Mutating a nanobody against HlyU

The target is the transcriptional activator HlyU: MASILSNILSIFTGGGASTTSAEKTGGSTLSAEPQAHGDCTIHATPQREGNQFRLMGRIEKDVNGETLVRNFIRADVFTSADDALESTFRKARQIIDQNGPSLFGDGEKVRQV

The starting nanobody, numbered sequentially along its chain, is: QVQLQESGGGSVQAGGSLRLSCVASGSVSGIKLTDWYRQAPGKQRELVAGIDDDDITWYGDFVKGRFTISRDNAKNTVYLQMDSLKPEDTAVYYCAAYKQEPGLPFILYWGHGTQVTVSS

A model of the two together, with the target as the first chain:
């Protein structure tokens, strides 16, 4: 039987150091058919948080053969899935309209708005 | 990496007040939304309040105007002012922050929690 002492020590010494945790969003999101708005595509993906949904989604635009992405999240929370989706699409249209050319003007591949 | 540290918890009599602080450190640029959650023994974690970087706020129905979330950007700190506390508010309170890492969806970072105990 090979010694496992170093594995046991690694497990014990590593456990306390990760007191702050992180988790990816997107695993428990709603989704709906994307909607076009101008030359942008809106993906509404409200984040499930218990029995509620957080306003969350992304806006995409093809620029010179590359898809640029603008992710967004807001404080708004909904108990209805349909309300969360509709509000996310409405917020995305608002973001597109209010930013105009500046939304993708910096050319960043992925950023938040 | 973002690190979140809560403080301001403690014991208080019903009707009293506490103010929780959540200090963010590390790579804090790009935090879009900070929440307070709470978890009482034997219950699921529940969202208490949230504030985004446009200062739009949200509160759980149980708050009923007793709590106020606010933000001080210069200090990378989000506060939860808790007034008119009830025994039902006894829980561990957690700060959580959403930030986008390059090439990823939003990541939700969690603090360690701070105990709030309200005696009748």
């Amino acid at each position: 039987m090979a010694s496992i002492l170093s594995n046991i020590l690694s497990i014990f010494t590593g456990g306390g150091a990760s007191t702050t945790s992180a988790e990816k969003t997107g695993g428990s999101t709603l989704s709906a058919e994307p909607q076009a708005h101008g030359d942008c595509t809106i993906h509404a993906t409200p984040q499930r948080e218990g029995n509620q949904f957080r306003l969350m989604g992304r806006i995409e635009k093809d620029v010179n053969g590359e898809t640029l992405v603008r992710n967004f999240i807001r404080a708004d929370v909904f108990t209805s899935a349909d309300d969360a989706l509709e509000s996310t699409f409405r917020k995305a249209r608002q973001i597109i309209d209010q930013n105009g050319p500046s939304l993708f003007g910096d050319g960043e591949k992925v950023r938040q708005v | 990496q973002v690190q979140l540290q809560e403080s301001g918890g403690g014991s208080v009599q019903a009707g009293g007040s506490l103010r929780l602080s959540c200090v963010a450190s590390g790579s804090v640029s790009g935090i879009k939304l900070t929440d307070w959650y709470r978890q009482a023994p034997g219950k699921q974690r529940e969202l208490v309040a949230g504030i985004d970087d446009d200062d739009i706020t949200w509160y759980g129905d149980f708050v009923k105007g007793r709590f106020t979330i606010s933000r001080d950007n210069a200090k990378n700190t989000v506060y939860l002012q808790m007034d008119s506390l009830k025994p039902e508010d006894t829980a561990v309170y957690y700060c959580a922050a959403y930030k986008q890492e390059p090439g990823l969806p939003f990541i939700l970072y969690w603090g360690h929690g701070t105990q709030v105990t309200v005696s009748s």

Every structure and outcome here comes from a model's prediction rather than an experiment.

Round 1 tries D52H in CDR2, where the aspartate lies against target R74 and A75, hydrogen-bonds to the A75 backbone and sits near the like-charged D76. There is reason to expect that this makes binding neither stronger nor weaker. Histidine bonds to the target's I73 backbone instead, while binder D54 loses its salt bridge to target R74. Gains and losses may cancel, and the starting design remains the baseline.

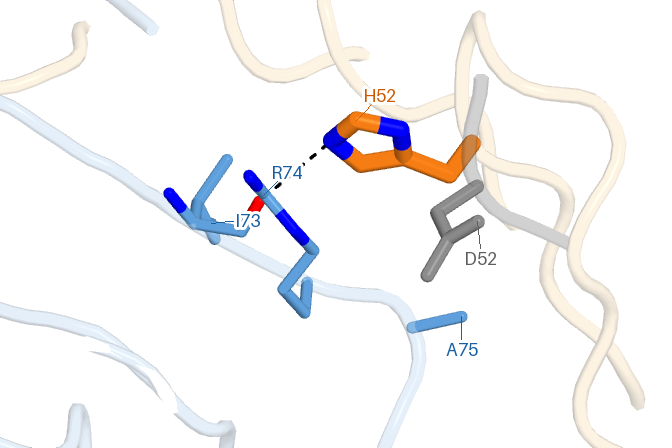
D52H beside target I73, R74 and A75, with the old side chain gray, the new one orange and target residues blue. Dashes in these pictures mark polar contacts in a single prediction; the discussion ignores those that don't recur across predictions.

Round 2 is L33D+Y98W. L33 in CDR1 rests on target R54, I73 and A75, while Y98 in CDR3 touches T25 and I73 and hydrogen-bonds to E49. Once both mutations are made, the predicted interaction is badly undermined, and the model cannot place the binder reliably. Burying a charge or adding a larger ring near target I73 could each be responsible.

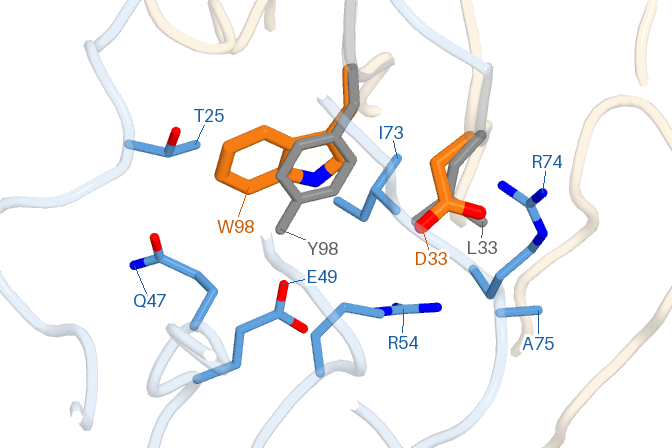
L33D+Y98W laid onto the earlier pose, near target T25, E49, R54 and I73.

Round 3 tries L108N in CDR3. The leucine pairs backbone to backbone with target E23 and also leans on that residue. If you make this mutation, predicted binding drops sharply, with no dependable pose. Asparagine has the same backbone, so the likely problem is a short polar side chain where a hydrocarbon one covered E23.

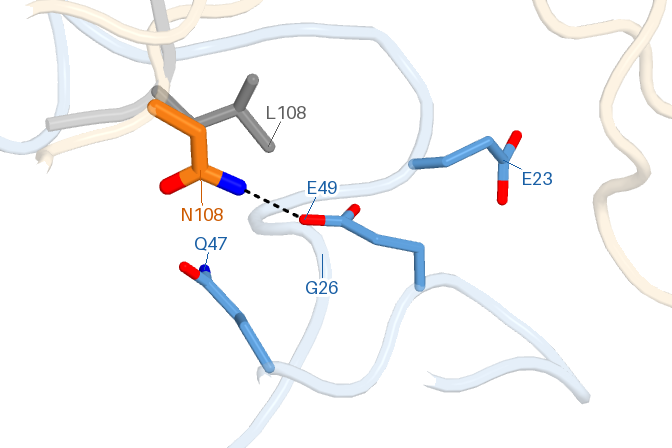
L108N near target E23, Q47 and E49.

Round 4 combines I56V+Y98E. I56 in CDR2 only grazes target A75 and D76, whereas Y98 contacts T25, I73 and E49. There is reason to expect much weaker binding from this pair, which has no trustworthy pose. Replacing a ring with an acid beside target E49 is the natural suspect, though neither mutation is tested alone.

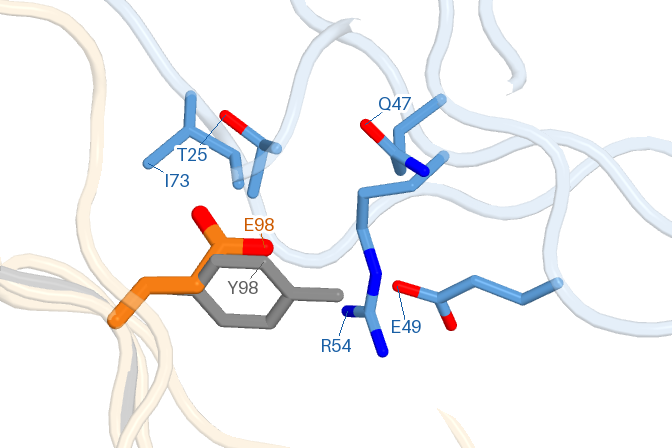
Y98E laid onto the earlier pose, near target T25, E49 and I73.

Round 5 is F106L+I107D, both in CDR3. F106 makes backbone hydrogen bonds with target T25 and nestles among M56, N71, F72, I73 and Q112. Its neighbor I107 lies along target A22, E23 and K24. Once these are changed, the modelled interaction is severely weakened and its geometry becomes uncertain. Leucine may underfill the ring's site, or aspartate may suit a nonpolar contact poorly.

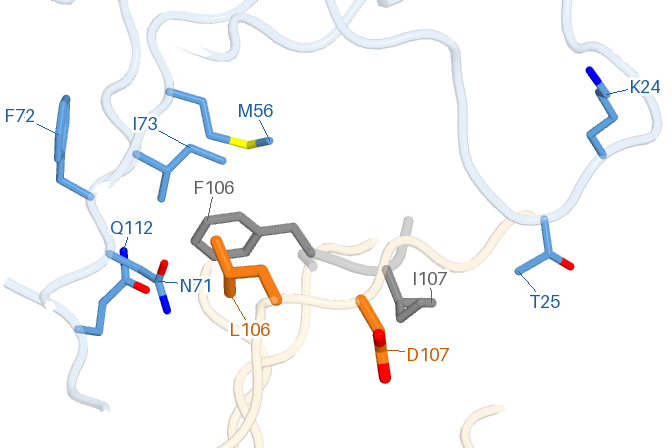
F106L+I107D among target K24, T25, M56, F72 and I73.

Round 6 tries D52Y, replacing the aspartate that sits against target R74 and A75. If you make this swap, predicted binding falls a long way, and no convincing pose emerges. Since histidine is tolerated, tyrosine may simply be too long for the space.

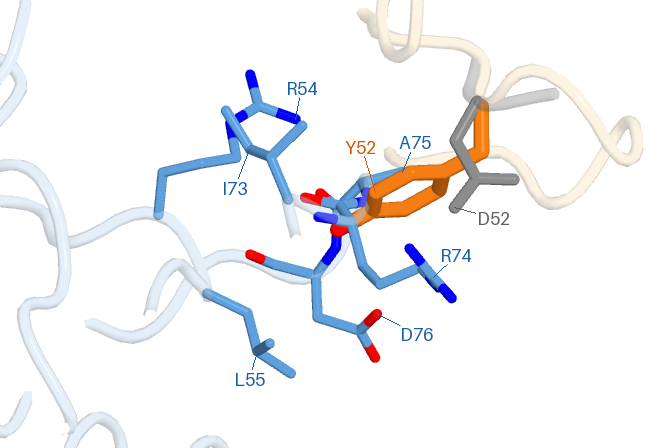
D52Y laid onto the earlier pose, near target R54, I73, R74 and A75.

Round 7 tries D52F at the same spot, where aspartate bonds to the target's A75 backbone. There is reason to expect weaker binding. Phenylalanine touches target I73, R74 and A75, but the pose shifts and binder L33 loses contact with A75. Together, the variants suggest that this position wants a compact side chain that can hydrogen-bond to the target backbone.

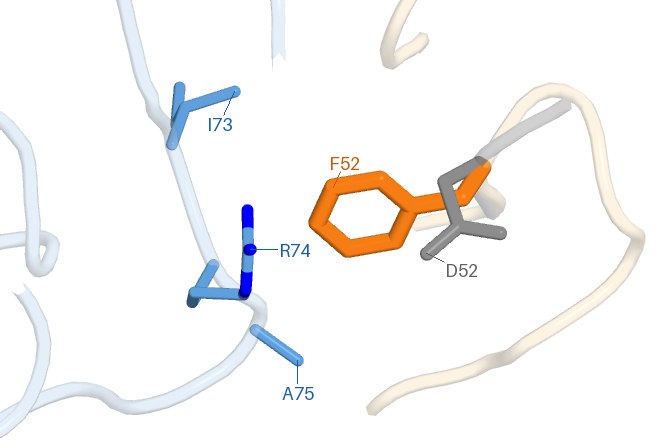
D52F near target I73, R74 and A75, with the old binder laid onto the new pose.

Round 8 makes I107V, changing the isoleucine that runs along target A22, E23 and K24. Once it is made, the predicted interaction is greatly strengthened, and this design becomes the baseline. Valine touches only A22, and binder L104 now reaches target K24. Trimming a methyl group may let the loop settle while keeping a branched residue suited to a strand, but the contacts alone don't explain so large a gain.

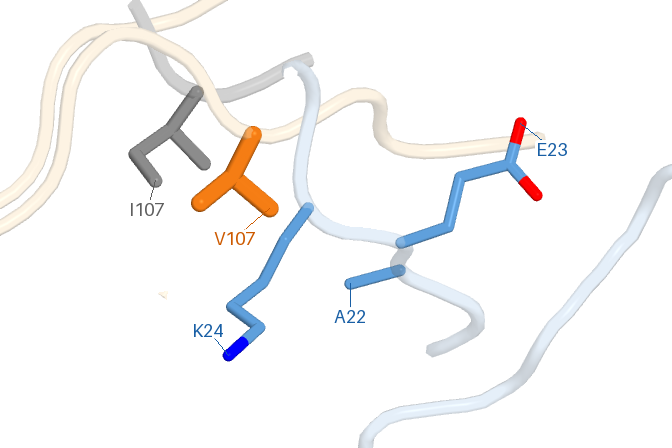
I107V beside target A22, E23 and K24.

Round 9 tries L108I on the leucine that pairs with target E23. If you make this mutation, computed binding stays put, and so does the baseline. Isoleucine keeps the backbone pairing and adds a contact with target T25. Unlike asparagine, it probably offers enough hydrocarbon to stand in for leucine.

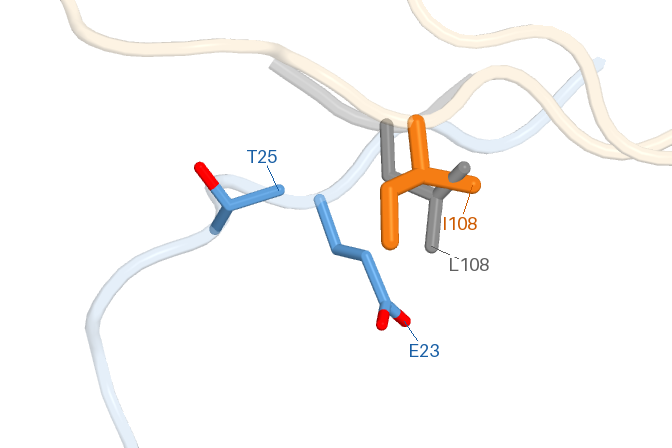
L108I beside target E23 and T25.

Round 10 is I56D+L108R. I56 just brushes target A75, and L108 lies against E23. There is reason to expect stronger binding, and both mutations join I107V in the baseline. D56 remains peripheral. R108 keeps the backbone pairing and forms salt bridges with target E23 and E49, while binder Y37 and Y98 give up their hydrogen bonds to E49. Arginine plausibly suits this acidic patch because its stem covers E23 and its tip supplies positive charge, although the pair's effects cannot be separated.

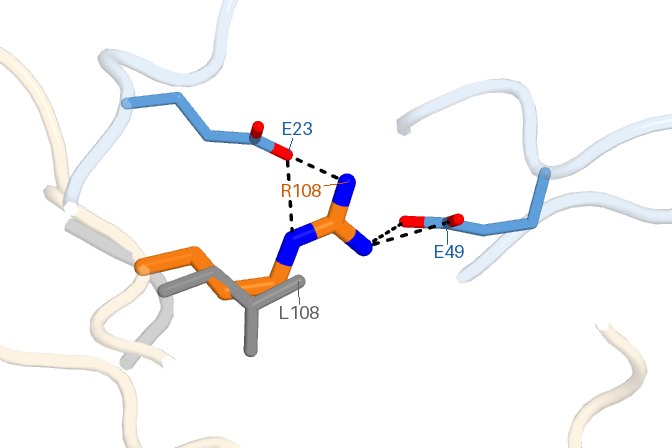
L108R beside target E23 and E49.

Round 11 tries D53T, at a CDR2 position with no lasting target contact. Once it is made, the predicted interaction is preserved, and the baseline stands. Threonine makes no steady contact either, which probably explains the indifference. Binder Y37 and Y98 regain their bonds to target E49 with no net benefit.

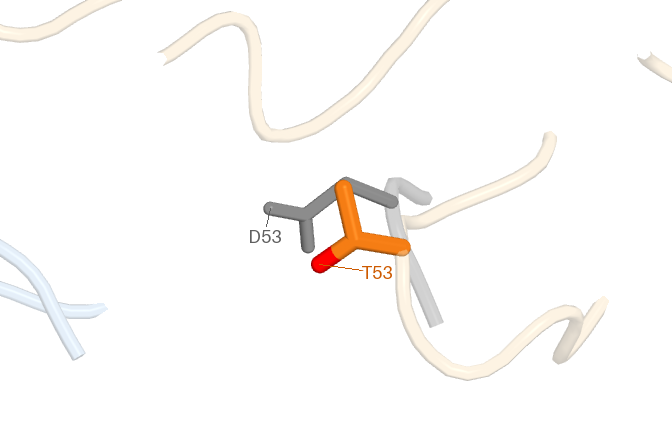
D53T, with no target residue close enough to draw.

Round 12 pairs K32R+Y109L. K32 in CDR1 touches target Q112 and V113, bonds to the V113 backbone and sits near the like-charged R74. Y109 in CDR3 rests on target A22. If you make both mutations, predicted binding goes down. L109 still meets A22, but R32 keeps only the Q112 contact. Either a looser hold on the target's C-terminal end or the missing tyrosine ring could account for the decline.

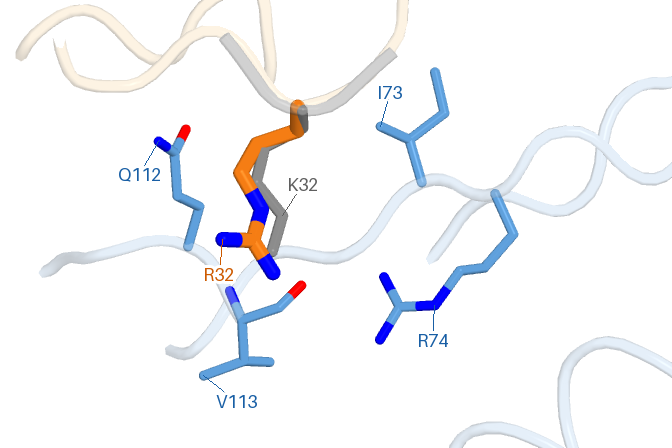
K32R near target R74, Q112 and V113.

Round 13 tries K32F alone, again replacing the lysine that reaches target Q112 and V113. There is reason to expect weaker binding. The ring contacts I73 and Q112 but leaves V113, and hydrogen bonds disappear between binder G30 and target Q112 and between binder Q100 and target N71. A slender lysine may fit here better than bulkier groups, even with target R74 nearby.

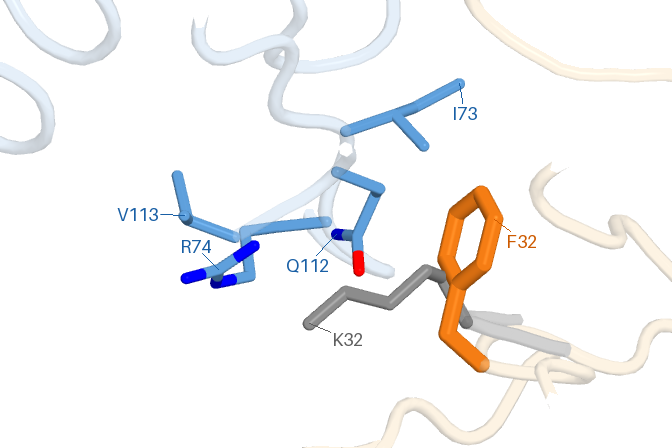
K32F near target I73, R74, Q112 and V113.

Round 14 makes Q100S in CDR3. The glutamine hydrogen-bonds to target N71 and Q112 and touches R111. Once it is replaced, the modelled interaction holds at about the baseline level, and the mutation is not kept. Serine retains only a contact with Q112, while binder Y37 and Y98 bond to target E49 again. Glutamine's bonds may matter less than they appear to, or those gains may offset their loss.

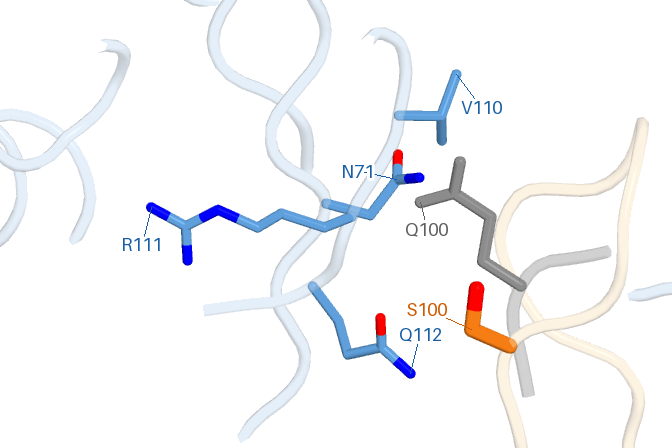
Q100S near target N71, R111 and Q112.

Round 15 tries Q100R on the same glutamine, next to target N71, R111 and Q112. If you make this mutation, predicted binding goes down steeply. Arginine touches target V110 and Q112 and keeps a backbone bond to Q112, but loses N71. Serine loses N71 harmlessly, so extra bulk or positive charge near target R111 is the likelier cause.

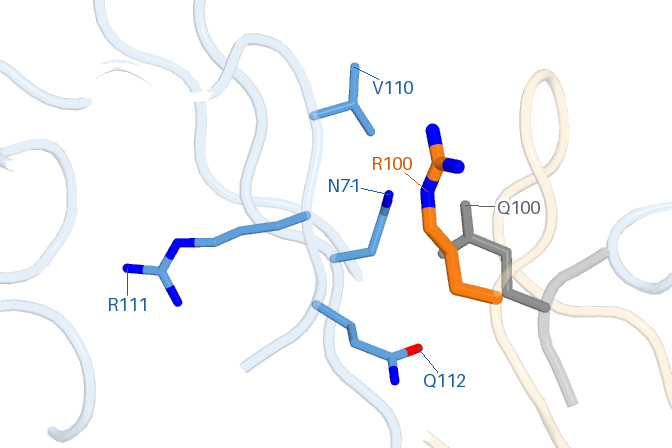
Q100R near target N71, V110, R111 and Q112.

Round 16 tries L104A in CDR3, where leucine now touches target I4. There is reason to expect little change in binding, and the baseline stays. Alanine contacts target K24 instead, which suggests that the leucine's nonpolar contact is dispensable.

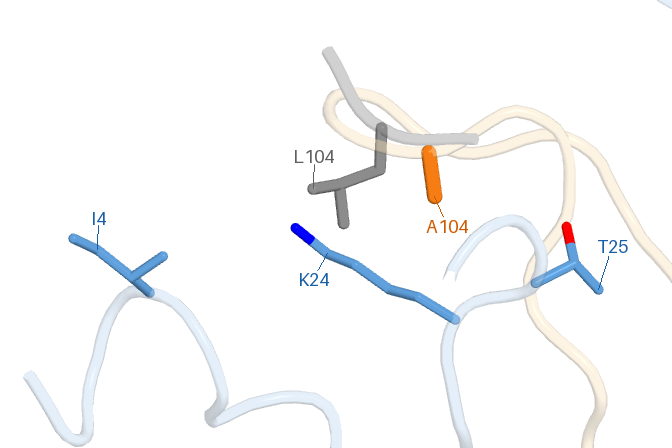
L104A near target I4, K24 and T25.

Round 17 makes P105H, changing a CDR3 proline that skims target K24 and T25. Once it is made, the predicted interaction is much like the baseline's, and the mutation is left out. Histidine only grazes T25 and N71, so this position probably contributes little directly.

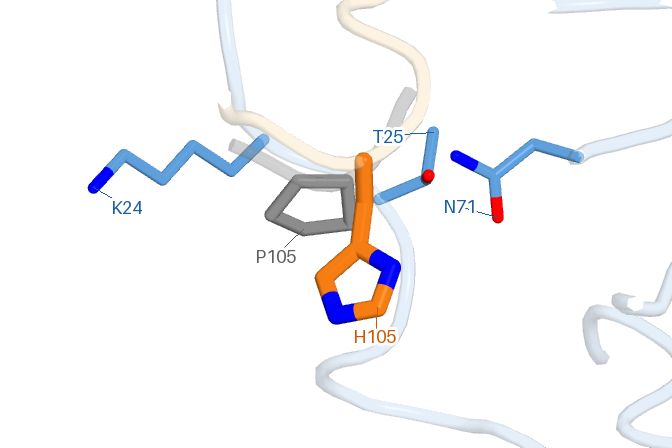
P105H near target K24, T25 and N71.

The best design overall is the one from round 10, carrying I56D+I107V+L108R. It is predicted to bind far better than the start, and the model is confident in its interface.

Its sequence is: QVQLQESGGGSVQAGGSLRLSCVASGSVSGIKLTDWYRQAPGKQRELVAGIDDDDDTWYGDFVKGRFTISRDNAKNTVYLQMDSLKPEDTAVYYCAAYKQEPGLPFVRYWGHGTQVTVSS

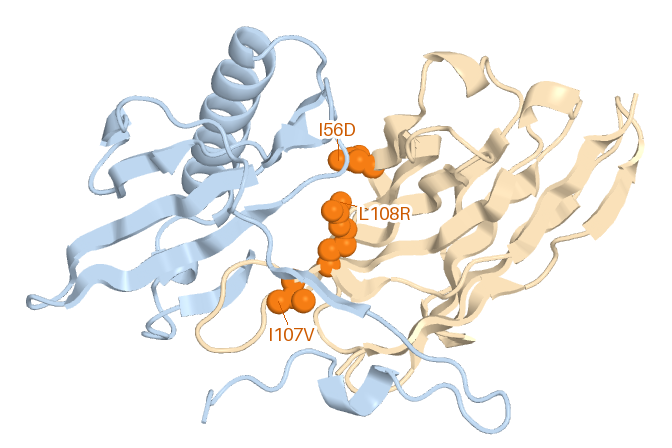
The final complex, with the target pale blue, the binder pale orange and the side chains that differ from the start as orange spheres.

The predictions favor a binder whose CDR3 pairs with the target backbone from S21 to T25, through F106, R108 and framework W110. Valine is preferred at binder position 107. Position 108 needs hydrocarbon against target E23, and the best design's arginine adds positive charge toward E23 and E49. Binder L33, Y98 and F106 surround target I73 and are best kept nonpolar or aromatic as they are, though each was changed only in a pair.

Elsewhere, the predictions favor lysine at binder position 32, a compact hydrogen-bonding residue at 52, and glutamine or serine at 100. Binder positions 53, 104 and 105 tolerate the substitutions tried. The things to avoid are phenylalanine at 32, phenylalanine or tyrosine at 52, arginine at 100 and asparagine at 108.